Client: What surface of the target does this nanobody cover?

The target is a hydrophobin from Dendrothele bispora: MFNRLSTLVATIALAMAVAKAQCATGSVAECCDTTIDVTTPADPFVEIILRLLGIPASTATGSVGIDCQPGSDCGDPLCCTTAATVNIPILGGLTPVAAGCVPA

The starting binder is: QVQLVESGGGLVQAGGSLRLSCAASGSVSRILLRGWYRQAPGKQRELVAAINRDGGTEYADSVKGRFTLSRDNAKNTVYLQMNSLKPEDTAVYYCNVILNRRYWGQGTQVTVSS

Here is the predicted structure of the unmutated complex.
């Protein structure tokens, strides 16, 4: 049972393992244009995003991703516990974000 | 690391104009937000103007219509054109960017004499 990637693009450099990005149960793979650290205390901009996601800043860990999409085909794939599209006016409106992100 | 270099501050009479510049260098592959904050003596630092990754701008109410934020992406530089300056605009102006965290410039003094 082999996926179509292995239809043998004989050129091996493409033998990238299909399961390269692995996320723990309860996390999803995300690729985000921007990743912002969650510090203690959190930057006010980060706190706004966490609140929109329903995550108390006191429990937040990892990082927050901005302009995210599902997947792991990117330079810095992430595993994130929450992902949603939220309204962030200073960024121009509806923005796909993620939280609880760690490197994949 | 990101370095921010501010320039353009100084002393100006009320009603005058100044143009501040903030050039970013270092690991600046994608900046989410860029902007200017100011802090007057004895006051908290406050947002003046910000520009997002798509070029959208936001201004503090106290500066709308007088200040204009623009950018030159080729130079990784933002500009704050400050017109119709008032003594109340006297402050240290700090540029900042948000990448993986917030980075600050060292500040440039703007003094508006009456």
């Amino acid at each position: 049972m082999f996926n179509r990637l292995s239809t043998l693009v004989a050129t091996i450099a493409l033998a990238m393992a299909v399961a390269k990005a692995q996320c723990a149960t309860g996390s999803v793979a995300e690729c985000c244009d921007t990743t912002i650290d969650v510090t203690t205390p959190a930057d006010p901009f980060v706190e706004i995003i966490l609140r929109l996601l329903g995550i108390p800043a006191s429990t937040a860990t990892g990082s927050v991703g901005i302009d995210c999409q599902p997947g792991s085909d990117c330079g810095d794939p992430l595993c994130c516990t929450t992902a949603a599209t939220v309204n962030i006016p200073i960024l121009g409106g509806l923005t796909p974000v993620a939280a609880g992100c760690v490197p994949a | 690391q990101v370095q921010l270099v501010e320039s353009g501050g100084g002393l100006v009479q009320a009603g005058g104009s100044l143009r501040l510049s903030c050039a970013a260098s270092g690991s600046v592959s994608r900046i989410l937000l860029r902007g200017w904050y100011r802090q007057a003596p004895g006051k908290q630092r406050e947002l003046v103007a910000a520009i997002n990754r798509d070029g959208g701008t936001e201004y503090a109410d106290s500066v709308k219509g007088r200040f204009t934020l623009s950018r030159d992406n080729a130079k990784n530089t933002v500009y704050l054109q400050m017109n119709s300056l008032k003594p109340e605009d006297t402050a240290v102006y700090y540029c900042n960017v948000i990448l993986n965290r917030r980075y600050w410039g060292q500040g440039t003094q703007v003094t508006v004499s009456s």

Consultant: A hydrophobic patch, including target Ile36, Phe45, Ile66, Ile90 and Leu91, with acidic residues nearby. Binder Leu32, Leu33 and Ile98 rest on the patch, while binder Arg53, Arg101 and Arg102 pair with target Asp67, Asp37 and Asp43. Numbering is sequential along each chain, without an antibody scheme. All structures and binding effects here are computed, not measured.

Client: Does R53K with R102G compromise recognition of the target?

Consultant: No, predicted recognition improves, and this mutant becomes the parent sequence. Binder Lys53 keeps the salt bridge to target Asp67. Gly102 gives up the bridge to target Asp43, but binder Trp104 now hydrogen-bonds to that aspartate and lies against target Pro44. Removing the arginine may make room for the tryptophan, though neither replacement appears alone.

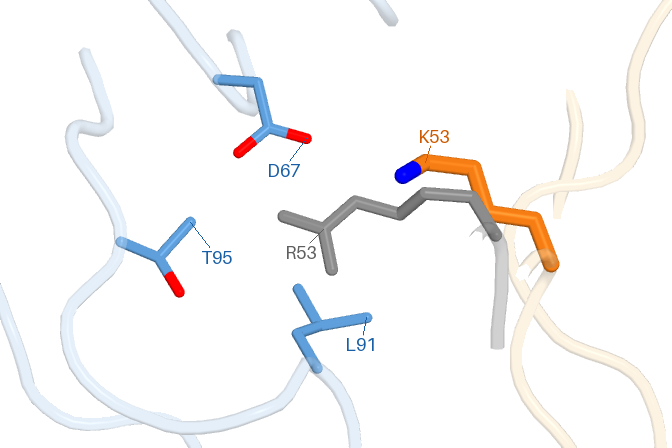
R53K near target Asp67, Leu91 and Thr95, with the old side chain gray, the new one orange and target residues blue. Each close-up shows one of several predicted models, with close polar atoms joined by dashes; the description keeps to bonds found in a majority of the models.

Client: Are L33I, L99R and G102K expected to increase affinity?

Consultant: No; a large decrease is expected, with no reliable placement of the binder. In the parent sequence, Leu33 sits against target Phe45 and Ile90, while Leu99 and Gly102 only graze the target. Isoleucine's earlier branching or the added charges could be responsible.

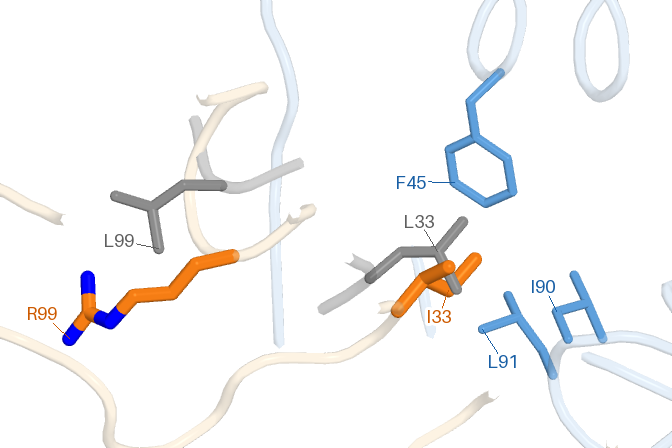
L33I and L99R, with target Phe45, Ile90 and Leu91.

Client: Does R101G with G102R strengthen the binder's hold?

Consultant: No, modelled binding gets much weaker, and the binding geometry becomes uncertain. Glycine cannot make Arg101's salt bridge to target Asp37, and restoring arginine next door apparently does not compensate.

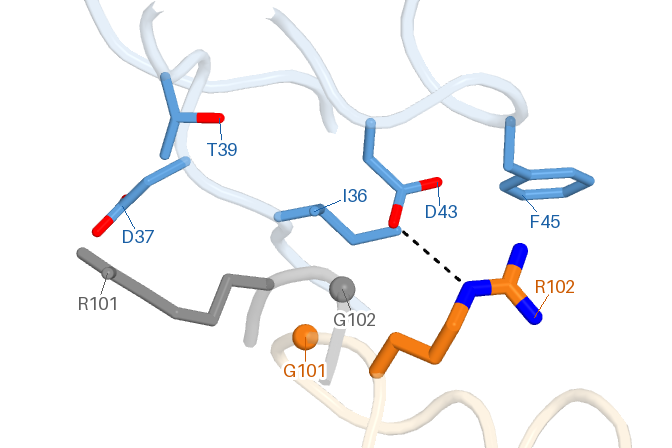
R101G and G102R, with target Asp37, Asp43 and Phe45.

Client: True or false: L32I, E58L and L99V would boost affinity.

Consultant: False; predicted affinity goes down. Binder Leu32 reaches target Thr34, Phe45, Ile66 and Leu91, whereas Ile32 keeps only Thr34. Leu58 still meets target Ile90, and binder position 99 stays peripheral. Lost packing at 32 is the likeliest cause, since side chains of equal size can differ in reach.

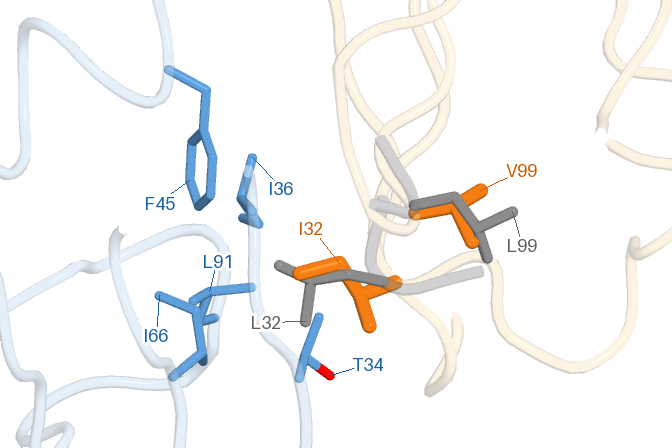
L32I and L99V, with target Thr34, Phe45, Ile66 and Leu91.

Client: How would you classify L32P with L33R: enhancing, neutral or detrimental?

Consultant: Strongly detrimental in the prediction, which yields no trustworthy complex. Both leucines cover the hydrophobic patch in the parent sequence. Proline may distort the CDR1 loop, and arginine brings a bulky, charged group toward target Phe45 and Ile90.

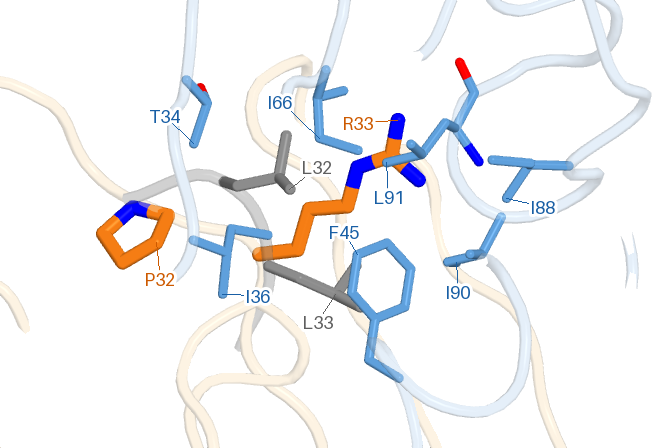
L32P and L33R laid onto the earlier design's pose, with target Phe45, Ile66, Ile90 and Leu91.

Client: I need a binder at least as good as the parent sequence. Does L33A with I98V clear that bar?

Consultant: No, it is predicted to fall far short, without a dependable binding mode. Binder Leu33 and Ile98 both touch target Phe45, and also target Ile90 and Ile36 respectively. Shortening both plausibly leaves that surface poorly covered.

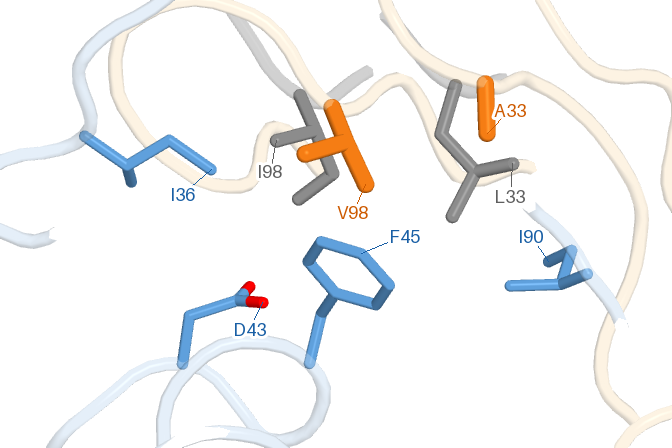
L33A and I98V, with target Ile36, Phe45 and Ile90.

Client: Do N52Q and N100H compromise recognition?

Consultant: Yes, predicted recognition suffers badly, and the binder's position is unresolved. In the parent sequence, Asn52 hydrogen-bonds to the backbone of target Ile90, and glutamine may be too long for that. Asn100 bonds to target Asp37 backbone to backbone, so any harm from histidine is harder to explain.

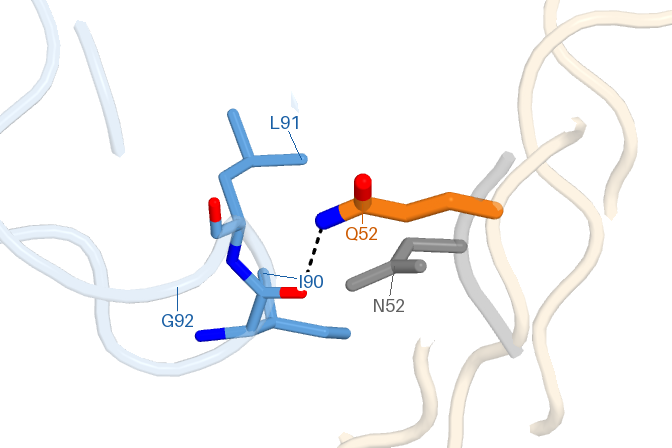
N52Q, with target Ile90, Leu91 and Gly92.

Client: Should I expect higher affinity from N96D with R101Y?

Consultant: No; a steep drop is expected, and no convincing arrangement emerges. Tyr101 cannot form the salt bridge to target Asp37, and Asp96 puts a negative charge near target Asp43. Both may suit this acidic area poorly.

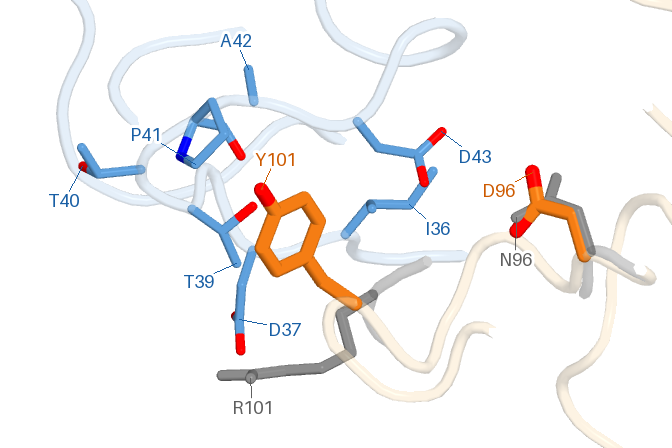
N96D and R101Y laid onto the earlier design's pose, with target Asp37, Pro41 and Asp43.

Client: Do L32K, L33S and G102Q strengthen the hold on the target?

Consultant: Yes, modelled binding strengthens, making this the new parent sequence. Lys32 trades hydrophobic packing for salt bridges to target Asp33 and Asp67. Ser33 hydrogen-bonds to the backbone of target Ile90, and Gln102 lies against target Ile36 and Phe45 while bonding to Asp43.

The binder also shifts. Its Asn52 now bonds to the backbone of target Pro89, its Arg45 meets target Pro44, and its Asn100 lets go of target Asp37. Polar side chains can evidently replace the leucines when they find partners, but the credit belongs to the replacements together.

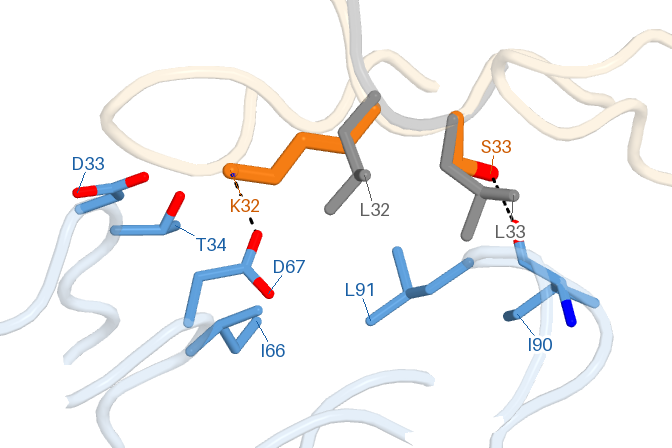
L32K and L33S, with the old binder laid onto the new pose, near target Asp33, Asp67 and Ile90.

Client: True or false: E58L with N100S would raise affinity.

Consultant: False; computed affinity falls. Binder Glu58 rests against target Pro89 and Ile90, but Leu58 only brushes Ile90, and binder Lys53 loses its bond to the backbone of target Leu91. Ser100 preserves a backbone bond to target Thr35, so suspicion falls mainly on E58L.

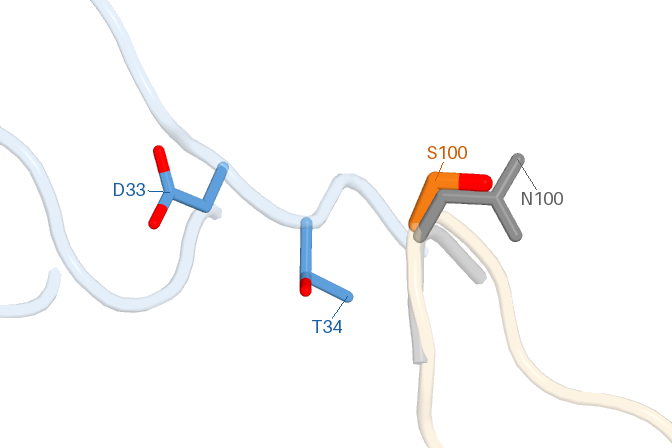
N100S, with target Asp33 and Thr34.

Client: Is K32R with E58L enhancing, neutral or detrimental?

Consultant: Severely detrimental by prediction, with no credible bound structure. Arginine keeps the charge, but its broader tip may not fit where Lys32 meets target Asp33 and Asp67. E58L also appears in earlier losing mutants, so the blame cannot be assigned.

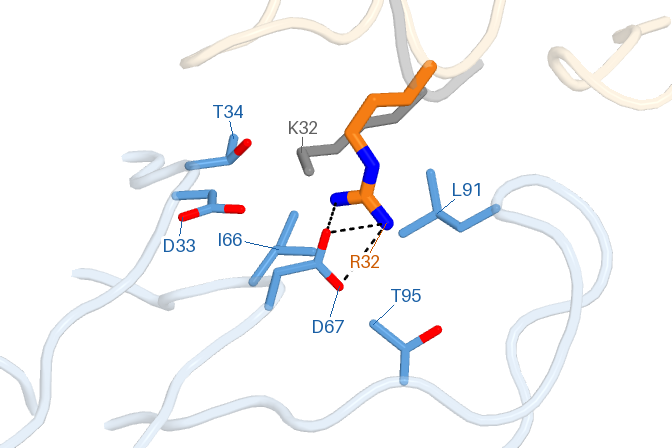
K32R, with target Asp33, Asp67 and Leu91.

Client: Does R30K with R101S at least equal the parent sequence?

Consultant: Yes, it roughly matches it in predicted affinity, though it is not carried forward. Binder position 30 has no lasting contact either way. Since the shift, Arg101 only skims target Thr34 and Thr35, which may be why it is now dispensable. Ser101 bonds to the backbone of target Thr35 without evident gain.

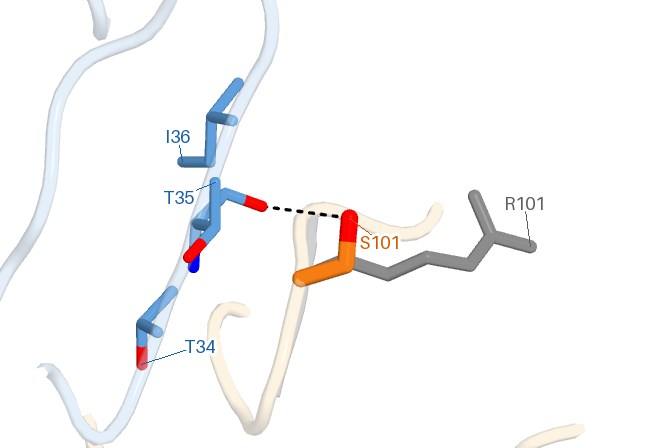
R101S, with target Thr34, Thr35 and Ile36.

Client: Is recognition compromised by A50V with N52H?

Consultant: Yes, heavily, according to the model. Val50 still touches target Ile90, but His52 keeps only target Leu91, losing Gly92 and the bond to the Pro89 backbone. Binder Ser33 and Lys53 lose their bonds to the target backbone too. The larger side chains may crowd this closely fitted stretch.

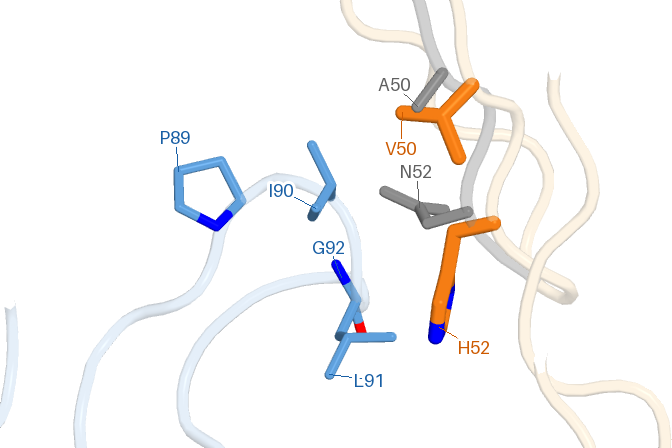
A50V and N52H, with target Pro89, Ile90, Leu91 and Gly92.

Client: Are D54Y and L99K expected to increase affinity?

Consultant: Yes, an increase is expected, and this becomes the parent sequence. Binder Asp54 has no steady partner, whereas Tyr54 lies on target Gly92, whose lack of a side chain can let a ring approach closely. Lys99 keeps the backbone hydrogen bond to target Thr34. Binder Ile98 gains contact with target Leu91, while binder Lys53 loses its bond there. The tyrosine is the more visible explanation, but its effect is not isolated.

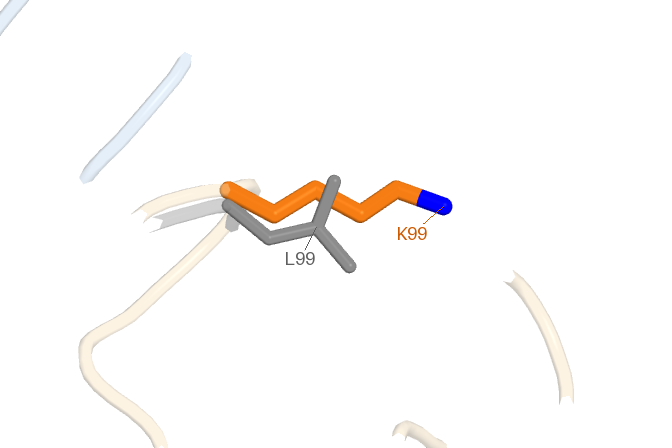
L99K, with no target residue close enough to be drawn.

Client: Does K32I with Q102T tighten the binder's grip?

Consultant: No, predicted binding is far weaker. Ile32 exchanges the salt bridges for packing against target Thr34, Phe45 and Leu91. Thr102 bonds to target Asp43 but loses Ile36. The binder shifts, and although its Lys53 takes over target Asp33 and Asp67, its Ser33 and Asn52 lose their bonds to the target backbone. Pairing those acids is apparently not enough.

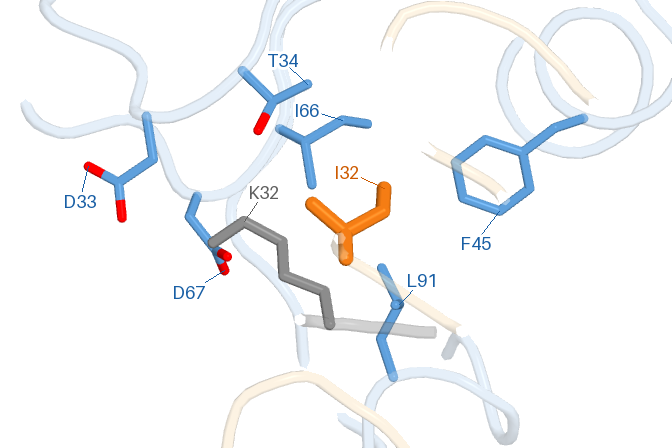
K32I, with target Asp33, Phe45, Asp67 and Leu91.

Client: True or false: I51W, K53L and I98M would improve affinity.

Consultant: False; modelled affinity drops sharply. Binder positions 51 and 53 lose their faint contacts. Met98 keeps target Phe45 but swaps Leu91 for Thr34 and Ile66. Despite new packing elsewhere, binder Ser33 and Asn52 again lose their hydrogen bonds, which may matter more.

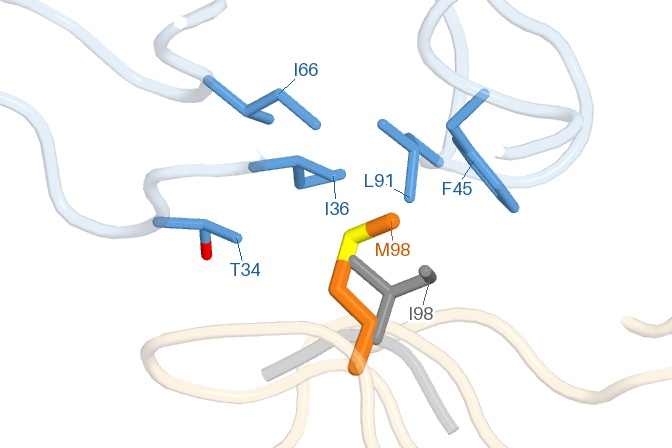
I98M, with target Thr34, Phe45, Ile66 and Leu91.

Client: Classify S33R, I98L and Q102A together: enhancing, neutral or detrimental?

Consultant: Detrimental, by a wide predicted margin. Arg33 lies across target Phe45, Ile90 and Leu91 but lacks serine's hydrogen bond. Leu98 retains target Phe45 and Leu91, while Ala102 touches Phe45 and gives up target Ile36 and Asp43. Binder Asn52 and Glu58 lose their hold on target Pro89. Extra packing again seems a poor substitute for precise polar contacts.

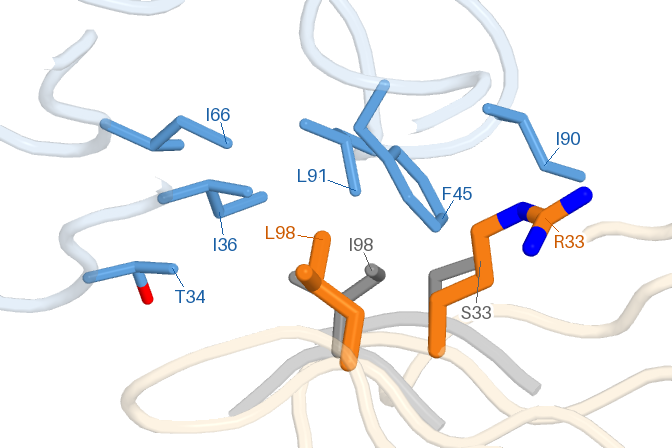
S33R and I98L, with target Phe45, Ile90 and Leu91.

Client: Which design is best overall?

Consultant: The one carrying L32K, L33S, R53K, D54Y, L99K and R102Q, the last by way of glycine. It is predicted to bind far better than the start, with a confidently modelled interface.

Its sequence is: QVQLVESGGGLVQAGGSLRLSCAASGSVSRIKSRGWYRQAPGKQRELVAAINKYGGTEYADSVKGRFTLSRDNAKNTVYLQMNSLKPEDTAVYYCNVIKNRQYWGQGTQVTVSS

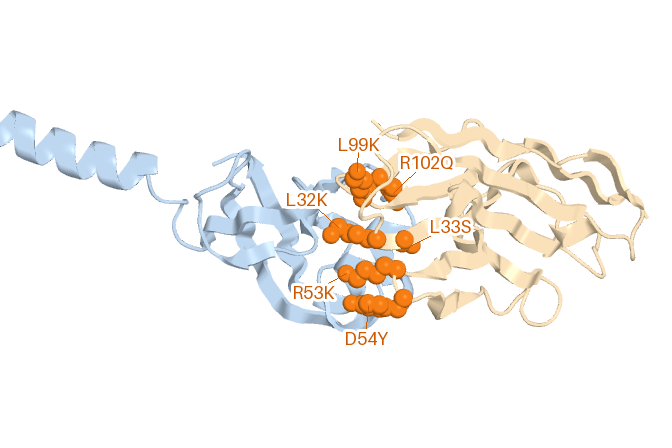
The final complex, with the target pale blue, the binder pale orange and side chains that differ from the start as orange spheres.

Client: What does this target want from a binder?

Consultant: The predictions favor a covered hydrophobic patch surrounded by well-placed polar contacts. On the binder, that means lysine at 32 for target Asp33 and Asp67, and compact Ser33 and Asn52 for the backbone of target Ile90 and Pro89. Isoleucine at 98 covers target Phe45 and Leu91, and glutamine at 102 spans target Ile36 and Asp43.

In support, binder Ala50, Tyr54 and Glu58 line target Pro89 through Gly92, and framework Tyr37 and Arg45 meet target Pro44. Binder positions 99 and 100 make backbone hydrogen bonds with target Thr34 and Thr35, while 30 and 101 look tolerant in this pose.

The predictions disfavor mutants with added bulk at 33, 50 or 52, leucine at 58, or arginine or isoleucine at 32, and especially those that gain packing at the expense of bonds to the target backbone. Since every mutant combines replacements, these preferences are inferences best applied as a set.